# Redesigning an antibody Fv against the acetylase RimI

A loop tryptophan lay in the site where this antibody Fv was modelled on RimI, the ribosomal protein S18 acetylase from Mucilaginibacter. The site also took in leucine-rich helical stretches, scattered acidic residues and a lysine. All structures and binding effects here were model predictions, and experiments might show otherwise.

Target sequence: MKSSNLYIRPFNEADRDKLKEIYLLCRIQVFYWIDSLLFTLNDFDAHTRDEDIWVAECDGGVVGFMAVWSPDAFIHHLYIDAAHRGKGIGKALLALAKQTYPSPLSLKCLVKNEAALQFYRALGWDVAEEGSDALGDYFLMKSK

Starting Fv: VH: EVQLVQSGAEVKKPGASVKVSCKASGYTYKYASVYWVRQAPGQGLEWIGEIYTVVGRKNFNEKFKSRATLTVDTSTSTAYLELSSLRSEDTAVYYCARSEEELYWGQGTLVTVSS VL: DIQMTQSPSSLSASVGDRVTITCKASQNIYSNLAWFQQKPGKAPKGLIYSASTLHSGVPSRFSGSGSGTDFTLTISSLQPEDFATYYCQQFYNGLRTFGQGTKVEIK

Predicted complex (target, then binder):
Amino acid sequence: MKSSNLYIRPFNEADRDKLKEIYLLCRIQVFYWIDSLLFTLNDFDAHTRDEDIWVAECDGGVVGFMAVWSPDAFIHHLYIDAAHRGKGIGKALLALAKQTYPSPLSLKCLVKNEAALQFYRALGWDVAEEGSDALGDYFLMKSK
Amino acid sequence: EVQLVQSGAEVKKPGASVKVSCKASGYTYKYASVYWVRQAPGQGLEWIGEIYTVVGRKNFNEKFKSRATLTVDTSTSTAYLELSSLRSEDTAVYYCARSEEELYWGQGTLVTVSS
Amino acid sequence: DIQMTQSPSSLSASVGDRVTITCKASQNIYSNLAWFQQKPGKAPKGLIYSASTLHSGVPSRFSGSGSGTDFTLTISSLQPEDFATYYCQQFYNGLRTFGQGTKVEIK
């Protein structure tokens, strides 16, 4: 199978339903220690309010997104559809964030989300602080 | 409103298998997780395992992991629990529960295992 | 494995009484605790999830509190229809564990 063409662009209202689905299904899959009852399709709208949303497309299909709280250069959400992980899409979204927002960027990574932690460390992100919230213990991580 | 309708009571001999169905009316199991609980006569609730319909993840109580099979047929909105190598201790009412925004329960299925 | 211990195992109370049931987890489960009501011969019914959030349609006399390892279900004014067995359930680490149940009997 030929490699997919990756295109990153700003959010369009036509993306909303697909992004709501991606957000829901990724959270159910990733946060296996949290009862899925807590996750709804409408969480996307509530949790991305007033944020910059960047959409990743592969072969004309929406496959992921990044939501940034621009005042703090804070990456609030970064989710890639499960079928498209491991193809550098998350790295490409982070590269766009590095070019678009002031350094350092920051994000929270839940301690139990070991795959995400390995991903950010491999890209040179460092743990700056630790904390806890309703989803569990987290690391506040900063980019270079 | 979603209702969960389970298959009828079963009587089985030791060593047999049973397959209990749980059909959702009015909705598909697109985003739901479905979990199964049993209750032996006069006893408390015991979680068996859980299946997530779209993501495909399954989690089991270790006690049942070798004997329980969980499946979902999304085209019929039906979840299944199959429990093999039945013993008299498996006599219980088996409940399904669907977790998607709201929690819904089936009416229960009595499975009796006797010689 | 996370164990859940309920107290008391049973209690008798009168209509109008305040009833308190506790549940203790063997380790930190944050707020990942649910409460269920079960009447004889019936399926369980969800009352509370996330330690303190009432399910839709549950009367406001029911409340939940706690986090970490110690959790409480309170019925502020017991009603005749509240005669039932109550269970807590944790969901953490992708596994579910019920407490042993608390039977509430009306005097």
């Amino acid at each position: 199978m030929k490699s997919s063409n990756l295109y990153i662009r700003p959010f369009n209202e036509a993306d909303r339903d697909k992004l709501k689905e991606i957000y829901l299904l990724c959270r159910i899959q990733v946060f296996y220690w949290i009862d899925s009852l807590l996750f709804t399709l409408n969480d996307f709208d509530a949790h991305t309010r007033d944020e910059d949303i960047w959409v990743a497309e592969c072969d004309g299909g929406v496959v992921g997104f990044m939501a940034v709280w621009s005042p703090d250069a804070f990456i609030h959400h970064l989710y890639i559809d499960a079928a498209h992980r491991g193809k550098g899409i998350g790295k490409a979204l982070l590269a766009l964030a590095k070019q678009t927002y002031p350094s350092p960027l920051s994000l929270k990574c839940l301690v139990k989300n070991e795959a995400a932690l390995q991903f950010y460390r491999a890209l040179g992100w460092d743990v700056a602080e630790e904390g806890s919230d309703a989803l569990g213990d987290y690391f506040l991580m900063k980019s270079k | 409103e979603v209702q969960l309708v389970q298959s009828g009571a079963e009587v089985k001999k030791p060593g047999a298998s049973v397959k209990v169905s749980c059909k959702a009316s009015g909705y598909t199991y697109k985003y739901a997780s479905v979990y199964w609980v049993r209750q032996a006569p006069g006893q408390g609730l015991e979680w068996i395992g859980e299946i997530y319909t779209v993501v495909g993840r399954k989690n089991f109580n270790e006690k049942f992991k070798s004997r329980a099979t969980l499946t979902v047929d999304t085209s019929t909105s039906t979840a299944y629990l199959e429990l093999s190598s039945l013993r008299s201790e498996d006599t219980a009412v088996y409940y399904c529960a669907r977790s998607e925004e709201e929690l819904y329960w089936g009416q229960g299925t009595l499975v009796t295992v006797s010689s | 494995d996370i164990q859940m211990t309920q107290s008391p195992s049973s209690l008798s109370a009168s209509v109008g009484d305040r009833v308190t049931i506790t549940c203790k987890a063997s380790q930190n489960i944050y707020s990942n605790l649910a409460w269920f009501q079960q009447k004889p011969g019936k399926a369980p019914k969800g009352l509370i999830y996330s330690a303190s959030t009432l399910h839709s349609g549950v009367p406001s006399r029911f409340s939940g509190s706690g986090s970490g390892t110690d959790f409480t279900l309170t019925i502020s004014s017991l009603q005749p229809e509240d005669f039932a067995t109550y269970y807590c359930q944790q969901f953490y680490n992708g596994l579910r564990t019920f407490g042993q149940g608390t039977k509430v009997e009306i005097k």

Binder residues are marked HC (heavy chain) or LC (light chain) and numbered sequentially along each chain, not by an antibody scheme. The HC mainly covered the target helix from Glu21 to Gln29, while the LC met target Trp33 to Leu38, Lys112, Gly136 and Asp137. Each variant was compared with its parent, the best design so far.

## HC R57K/LC F91Y

HC Arg57 hydrogen-bonded to the backbone of target Ile28 and Gln29 and lay against Tyr32, while LC Phe91 rested on target Ile34 and Asp35. In predicted binding, the pair was a large step backward. No reliable pose emerged. Lysine may have missed arginine's backbone bonds, or the added hydroxyl may have crowded the target loop.

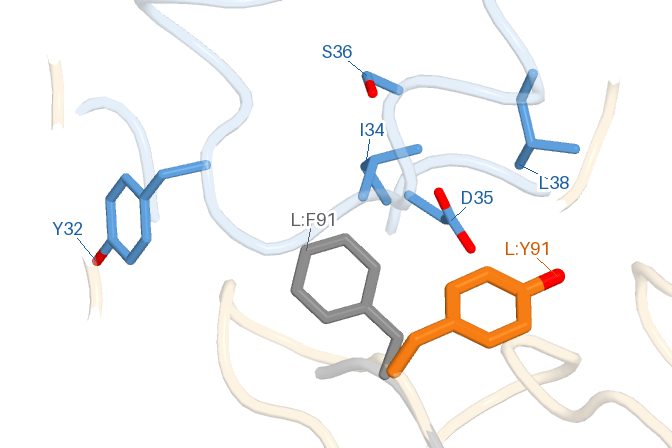
LC F91Y, overlaid on the parent's pose near target Ile34 and Asp35, with the old side chain gray, the new one orange and target residues blue. Each close-up shows one of several predicted models, with close polar atoms joined by dashes; the text counts only contacts that most of the models share.

## HC Y31V

HC Tyr31, in CDR-H1, hydrogen-bonded to target Glu21 and nestled against Leu24, Leu25 and Leu41. Valine was predicted to reduce affinity relative to the parent. Its placement was uncertain, but it lacks the hydroxyl and was probably too short to span those leucines.

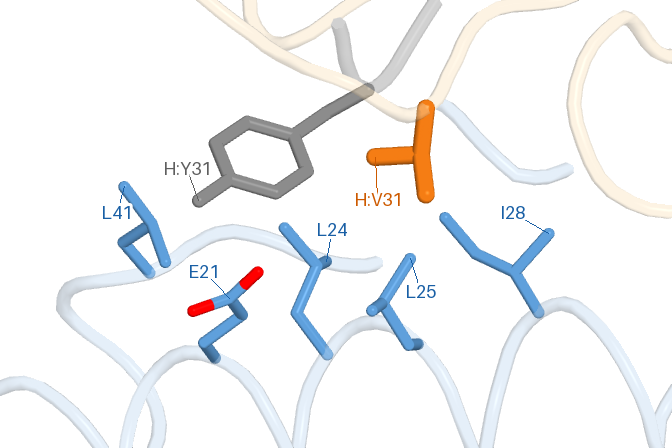
HC Y31V beside target Glu21, Leu24, Leu25 and Leu41.

## LC Y49N/S50R

LC Tyr49, a framework residue, leaned on target Leu37 and Leu38, and LC Ser50 grazed the latter. After both changes, the binder showed a large loss in computed affinity. The complex could not be placed with confidence. An amide and a bulky cation likely suited this greasy patch poorly, though their effects were not separated.

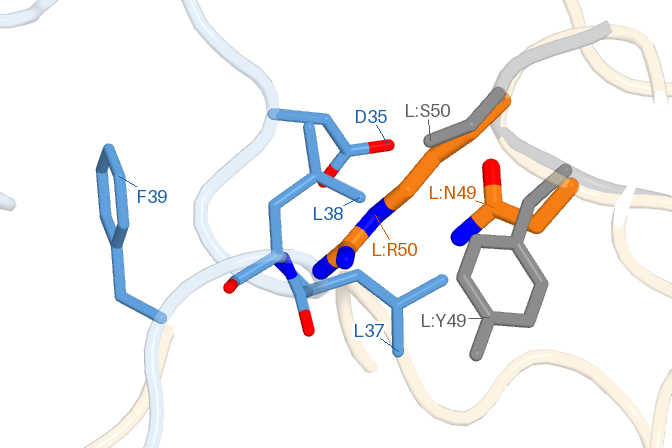
LC Y49N/S50R, overlaid on the parent's pose near target Leu37 and Leu38.

## HC R57E

This change reversed the charge of HC Arg57, which had bonded to the target backbone at Ile28 and Gln29. The prediction: a much worse binder. There was no dependable pose, but glutamate cannot donate those hydrogen bonds and would probably be repelled by carbonyls at the helix end.

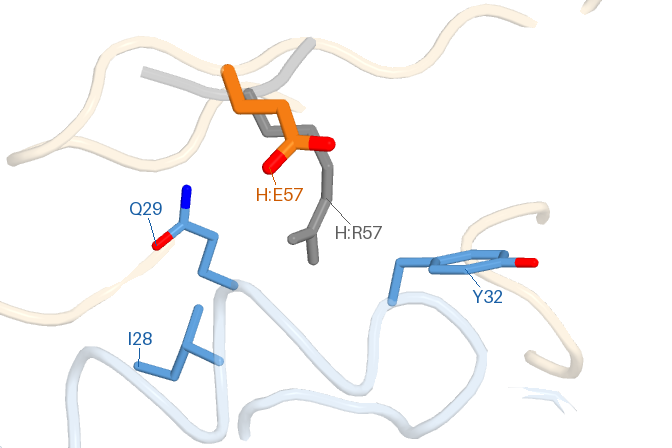
HC R57E, overlaid on the parent's pose near target Ile28, Gln29 and Tyr32.

## LC S50T

LC Ser50, in CDR-L2, only brushed target Leu38. What threonine produced was weaker predicted binding. The pose was uncertain, and so light a contact did not explain the loss; perhaps a branched side chain fitted the turn badly.

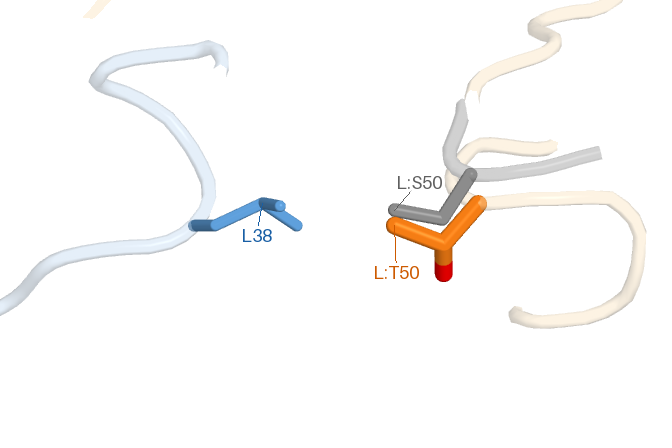
LC S50T beside target Leu38.

## LC N32Q

LC Asn32, in CDR-L1, scarcely reached target Trp33 and Leu38. In modelled binding, glutamine was an improvement over the parent, and it was carried forward. It lay against target Ile34 and hydrogen-bonded to the Ala134 backbone, so the extra methylene seemingly supplied useful reach. Elsewhere, HC Ser33 lost its hydrogen bond to target Ser36, and HC Arg57 its bond to target Gln29.

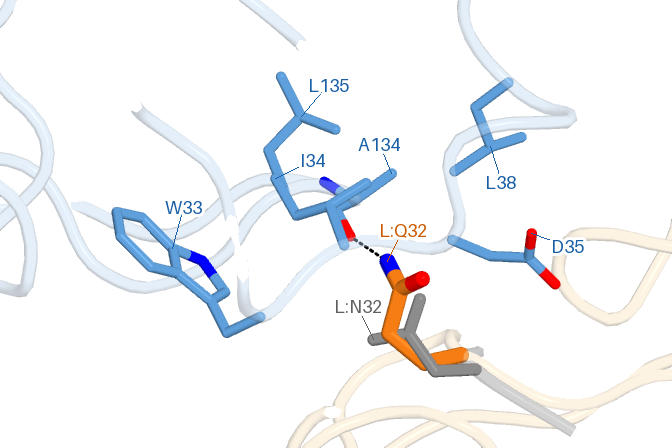
LC N32Q among target Trp33, Ile34, Asp35 and Ala134.

## HC V55L/LC Y92F

In the starting complex, HC Val55 touched target Ile28 and Gln29, and LC Tyr92 lay against target Trp33. Together, the changes were predicted to reduce affinity sharply. No trustworthy pose resulted. Leucine may have crowded the helix, or LC position 92 may have missed its polar group.

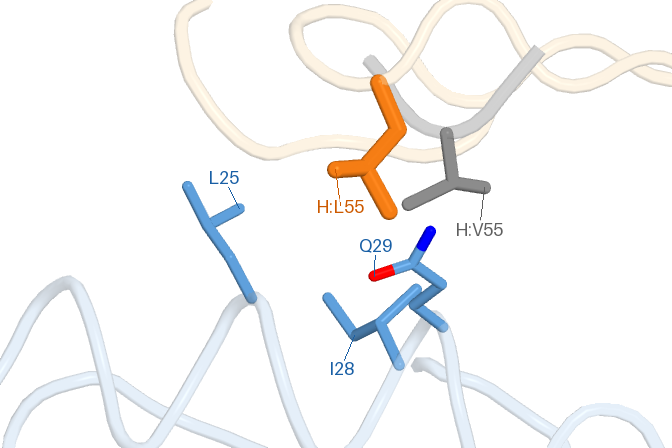
HC V55L beside target Leu25, Ile28 and Gln29.

## HC Y52N

HC Tyr52, in CDR-H2, contacted target Ile28 and Ser36 and hydrogen-bonded to the serine. With asparagine, the binder showed a steep loss in predicted affinity. Its position was unresolved, but a short amide probably could not both cover the isoleucine and reach the serine.

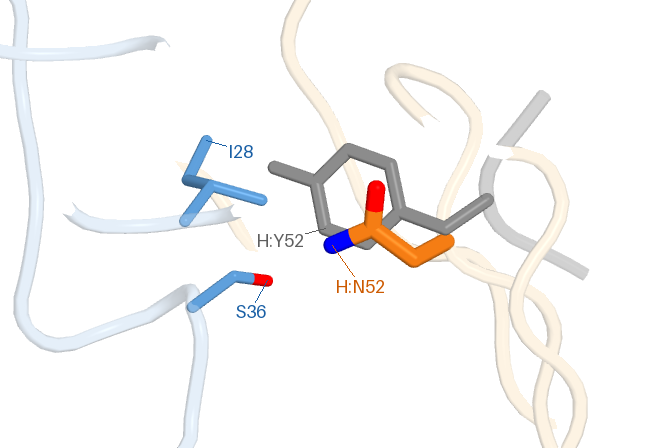
HC Y52N beside target Ile28 and Ser36.

## LC N93D

LC Asn93, in CDR-L3, had initially hydrogen-bonded to target Lys112 but held no stable contact in this parent. The prediction for aspartate: essentially no change in binding, so the parent stayed. LC Asp93 formed a salt bridge with target Lys112, which LC Tyr92 now also touched. The cost of stripping water from the charges may have cancelled their attraction.

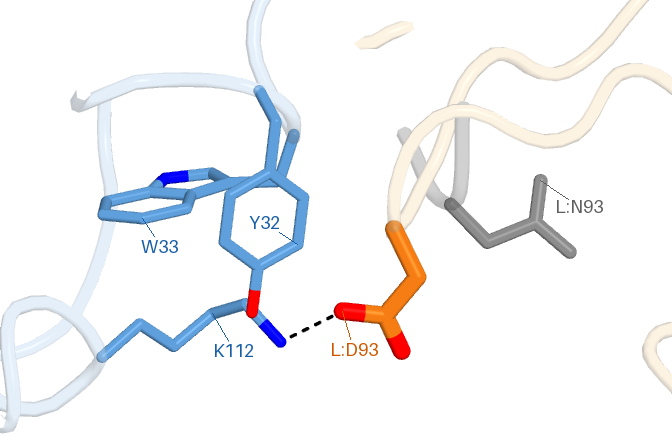
LC N93D near target Tyr32, Trp33 and Lys112.

## LC Y49Q

LC Tyr49, lying on target Leu37 and Leu38, was now changed alone. What glutamine produced was far weaker modelled binding. Although no firm pose was found, both amides tried here were consistent with the leucines favoring a broad, largely nonpolar ring.

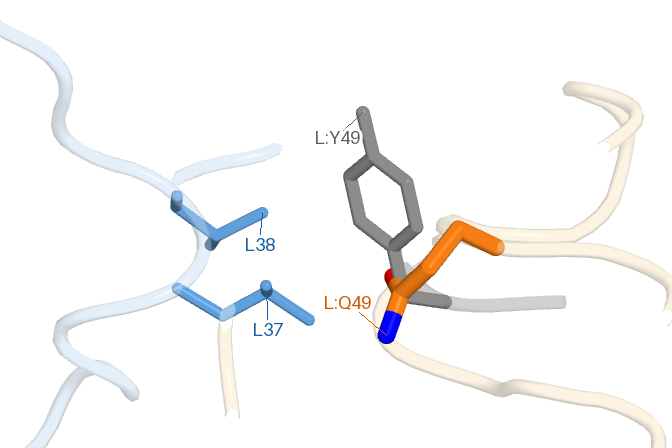
LC Y49Q beside target Leu37 and Leu38.

## HC T53P/LC F91T

HC Thr53 had no lasting target contact, and LC Phe91 rested on target Asp35. For predicted binding, the pair was a step forward, and both changes joined LC N32Q in the parent. HC Pro53 likewise made no steady contact, and LC Thr91 still met target Asp35. LC Gly94 gained a main-chain hydrogen bond with target Tyr32, while LC Tyr49 slipped off target Leu38. Proline may have stiffened CDR-H2, or the smaller threonine let CDR-L3 settle closer; neither could be credited alone.

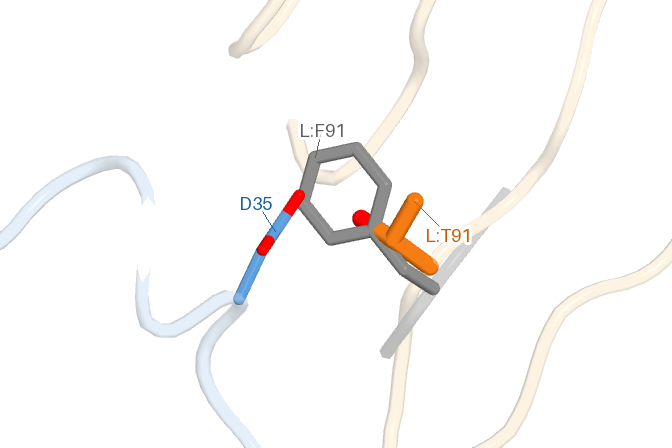
LC F91T beside target Asp35.

## LC Y30D

LC Tyr30 covered target Gly136 and Asp137 and hydrogen-bonded to the latter. Aspartate was predicted to lower affinity. It only skimmed target Gly136, probably being too short and repelled by Asp137. LC Tyr49 regained target Leu38, but LC Ser50 lost it, and LC Tyr92 came off target Trp33.

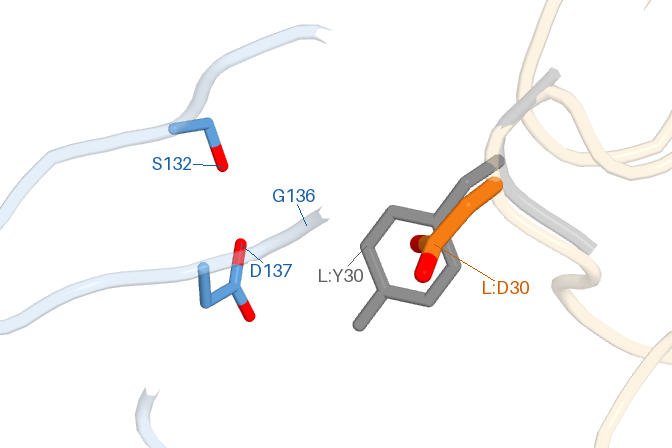
LC Y30D near target Ser132, Gly136 and Asp137.

## HC Y31W/S99G

HC Tyr31 still engaged target Glu21 and the neighboring leucines, while HC Ser99 just reached target Leu37. After these changes, computed affinity fell far below the parent's. No convincing pose remained. The indole may have been too bulky for tyrosine's niche, or glycine may have loosened CDR-H3.

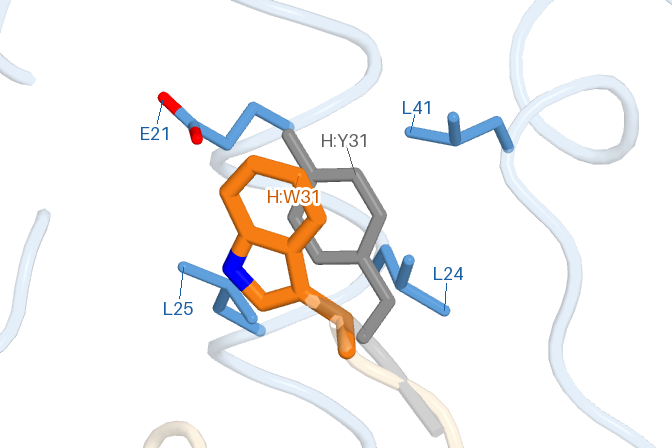
HC Y31W, overlaid on the parent's pose near target Glu21, Leu24, Leu25 and Leu41.

## LC Y92W

LC Tyr92 sat against target Trp33. The prediction for tryptophan: a better binder, which became the parent. The indole kept target Trp33 and added Ile34 and Lys112, suggesting that its larger face covered surface the phenol had left open.

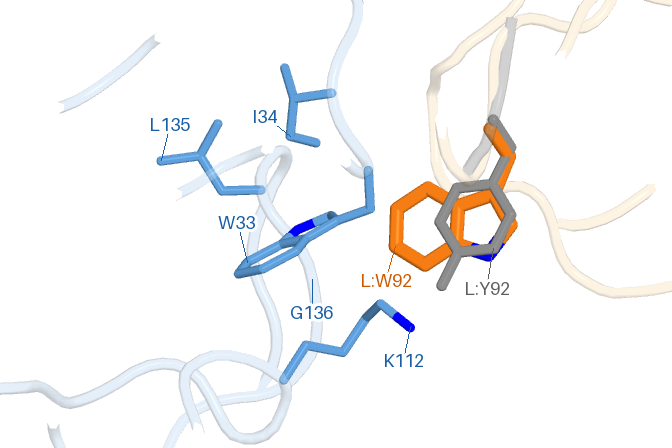
LC Y92W among target Trp33, Ile34 and Lys112.

## LC N93L

In this parent, LC Asn93 hydrogen-bonded to target Lys112 and shared a main-chain hydrogen bond with target Trp33. What leucine produced was much weaker predicted binding. The pose was unreliable, but since aspartate had been tolerated, the position probably needed a polar partner for the lysine.

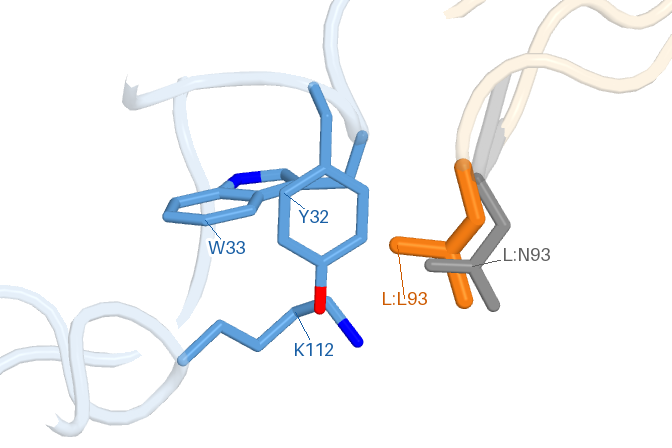
LC N93L, overlaid on the parent's pose near target Tyr32, Trp33 and Lys112.

## HC T53P with LC N32Q/F91T/Y92W

The best design carried these four changes and was predicted to bind far better than the start, with a confidently modelled interface. In it, LC Gln32 hydrogen-bonded to the backbone of target Asp35 rather than Ala134.

Final Fv: VH: EVQLVQSGAEVKKPGASVKVSCKASGYTYKYASVYWVRQAPGQGLEWIGEIYPVVGRKNFNEKFKSRATLTVDTSTSTAYLELSSLRSEDTAVYYCARSEEELYWGQGTLVTVSS VL: DIQMTQSPSSLSASVGDRVTITCKASQNIYSQLAWFQQKPGKAPKGLIYSASTLHSGVPSRFSGSGSGTDFTLTISSLQPEDFATYYCQQTWNGLRTFGQGTKVEIK

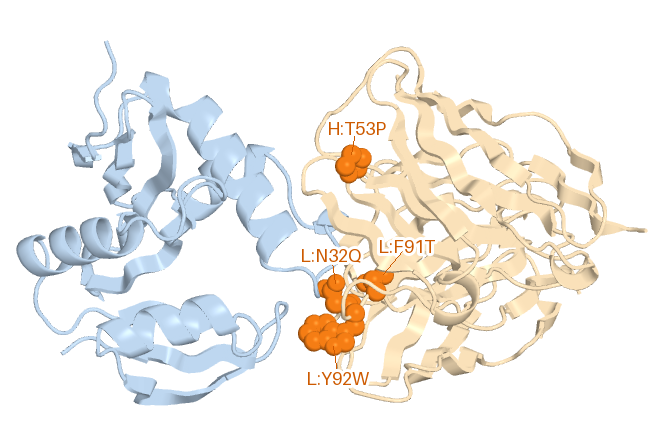
The final complex, with the target pale blue, the binder pale orange and the changed side chains as orange spheres.

## What this target wants

The predictions favored aromatic rings across the site: HC Tyr31 on target Glu21 and the adjacent leucines, LC Tyr49 on target Leu37 and Leu38, LC Tyr30 on target Gly136 and Asp137, and LC Trp92 on target Trp33. They also preferred tyrosine to asparagine at HC 52, although it was not among the final contacts.

Among polar residues, they favored HC Arg57 and LC Gln32 for reaching the target backbone, and asparagine or aspartate at LC 93 beside target Lys112. Salt bridges from HC Lys30 to target Glu21 and LC Arg96 to target Asp35 persisted but were never tested. HC Pro53 and LC Thr91 were supported only as a pair.

The predictions argued against trading these tyrosines for smaller residues, placing an acid at HC 57 or LC 30, enlarging LC Ser50, or putting leucine at LC 93.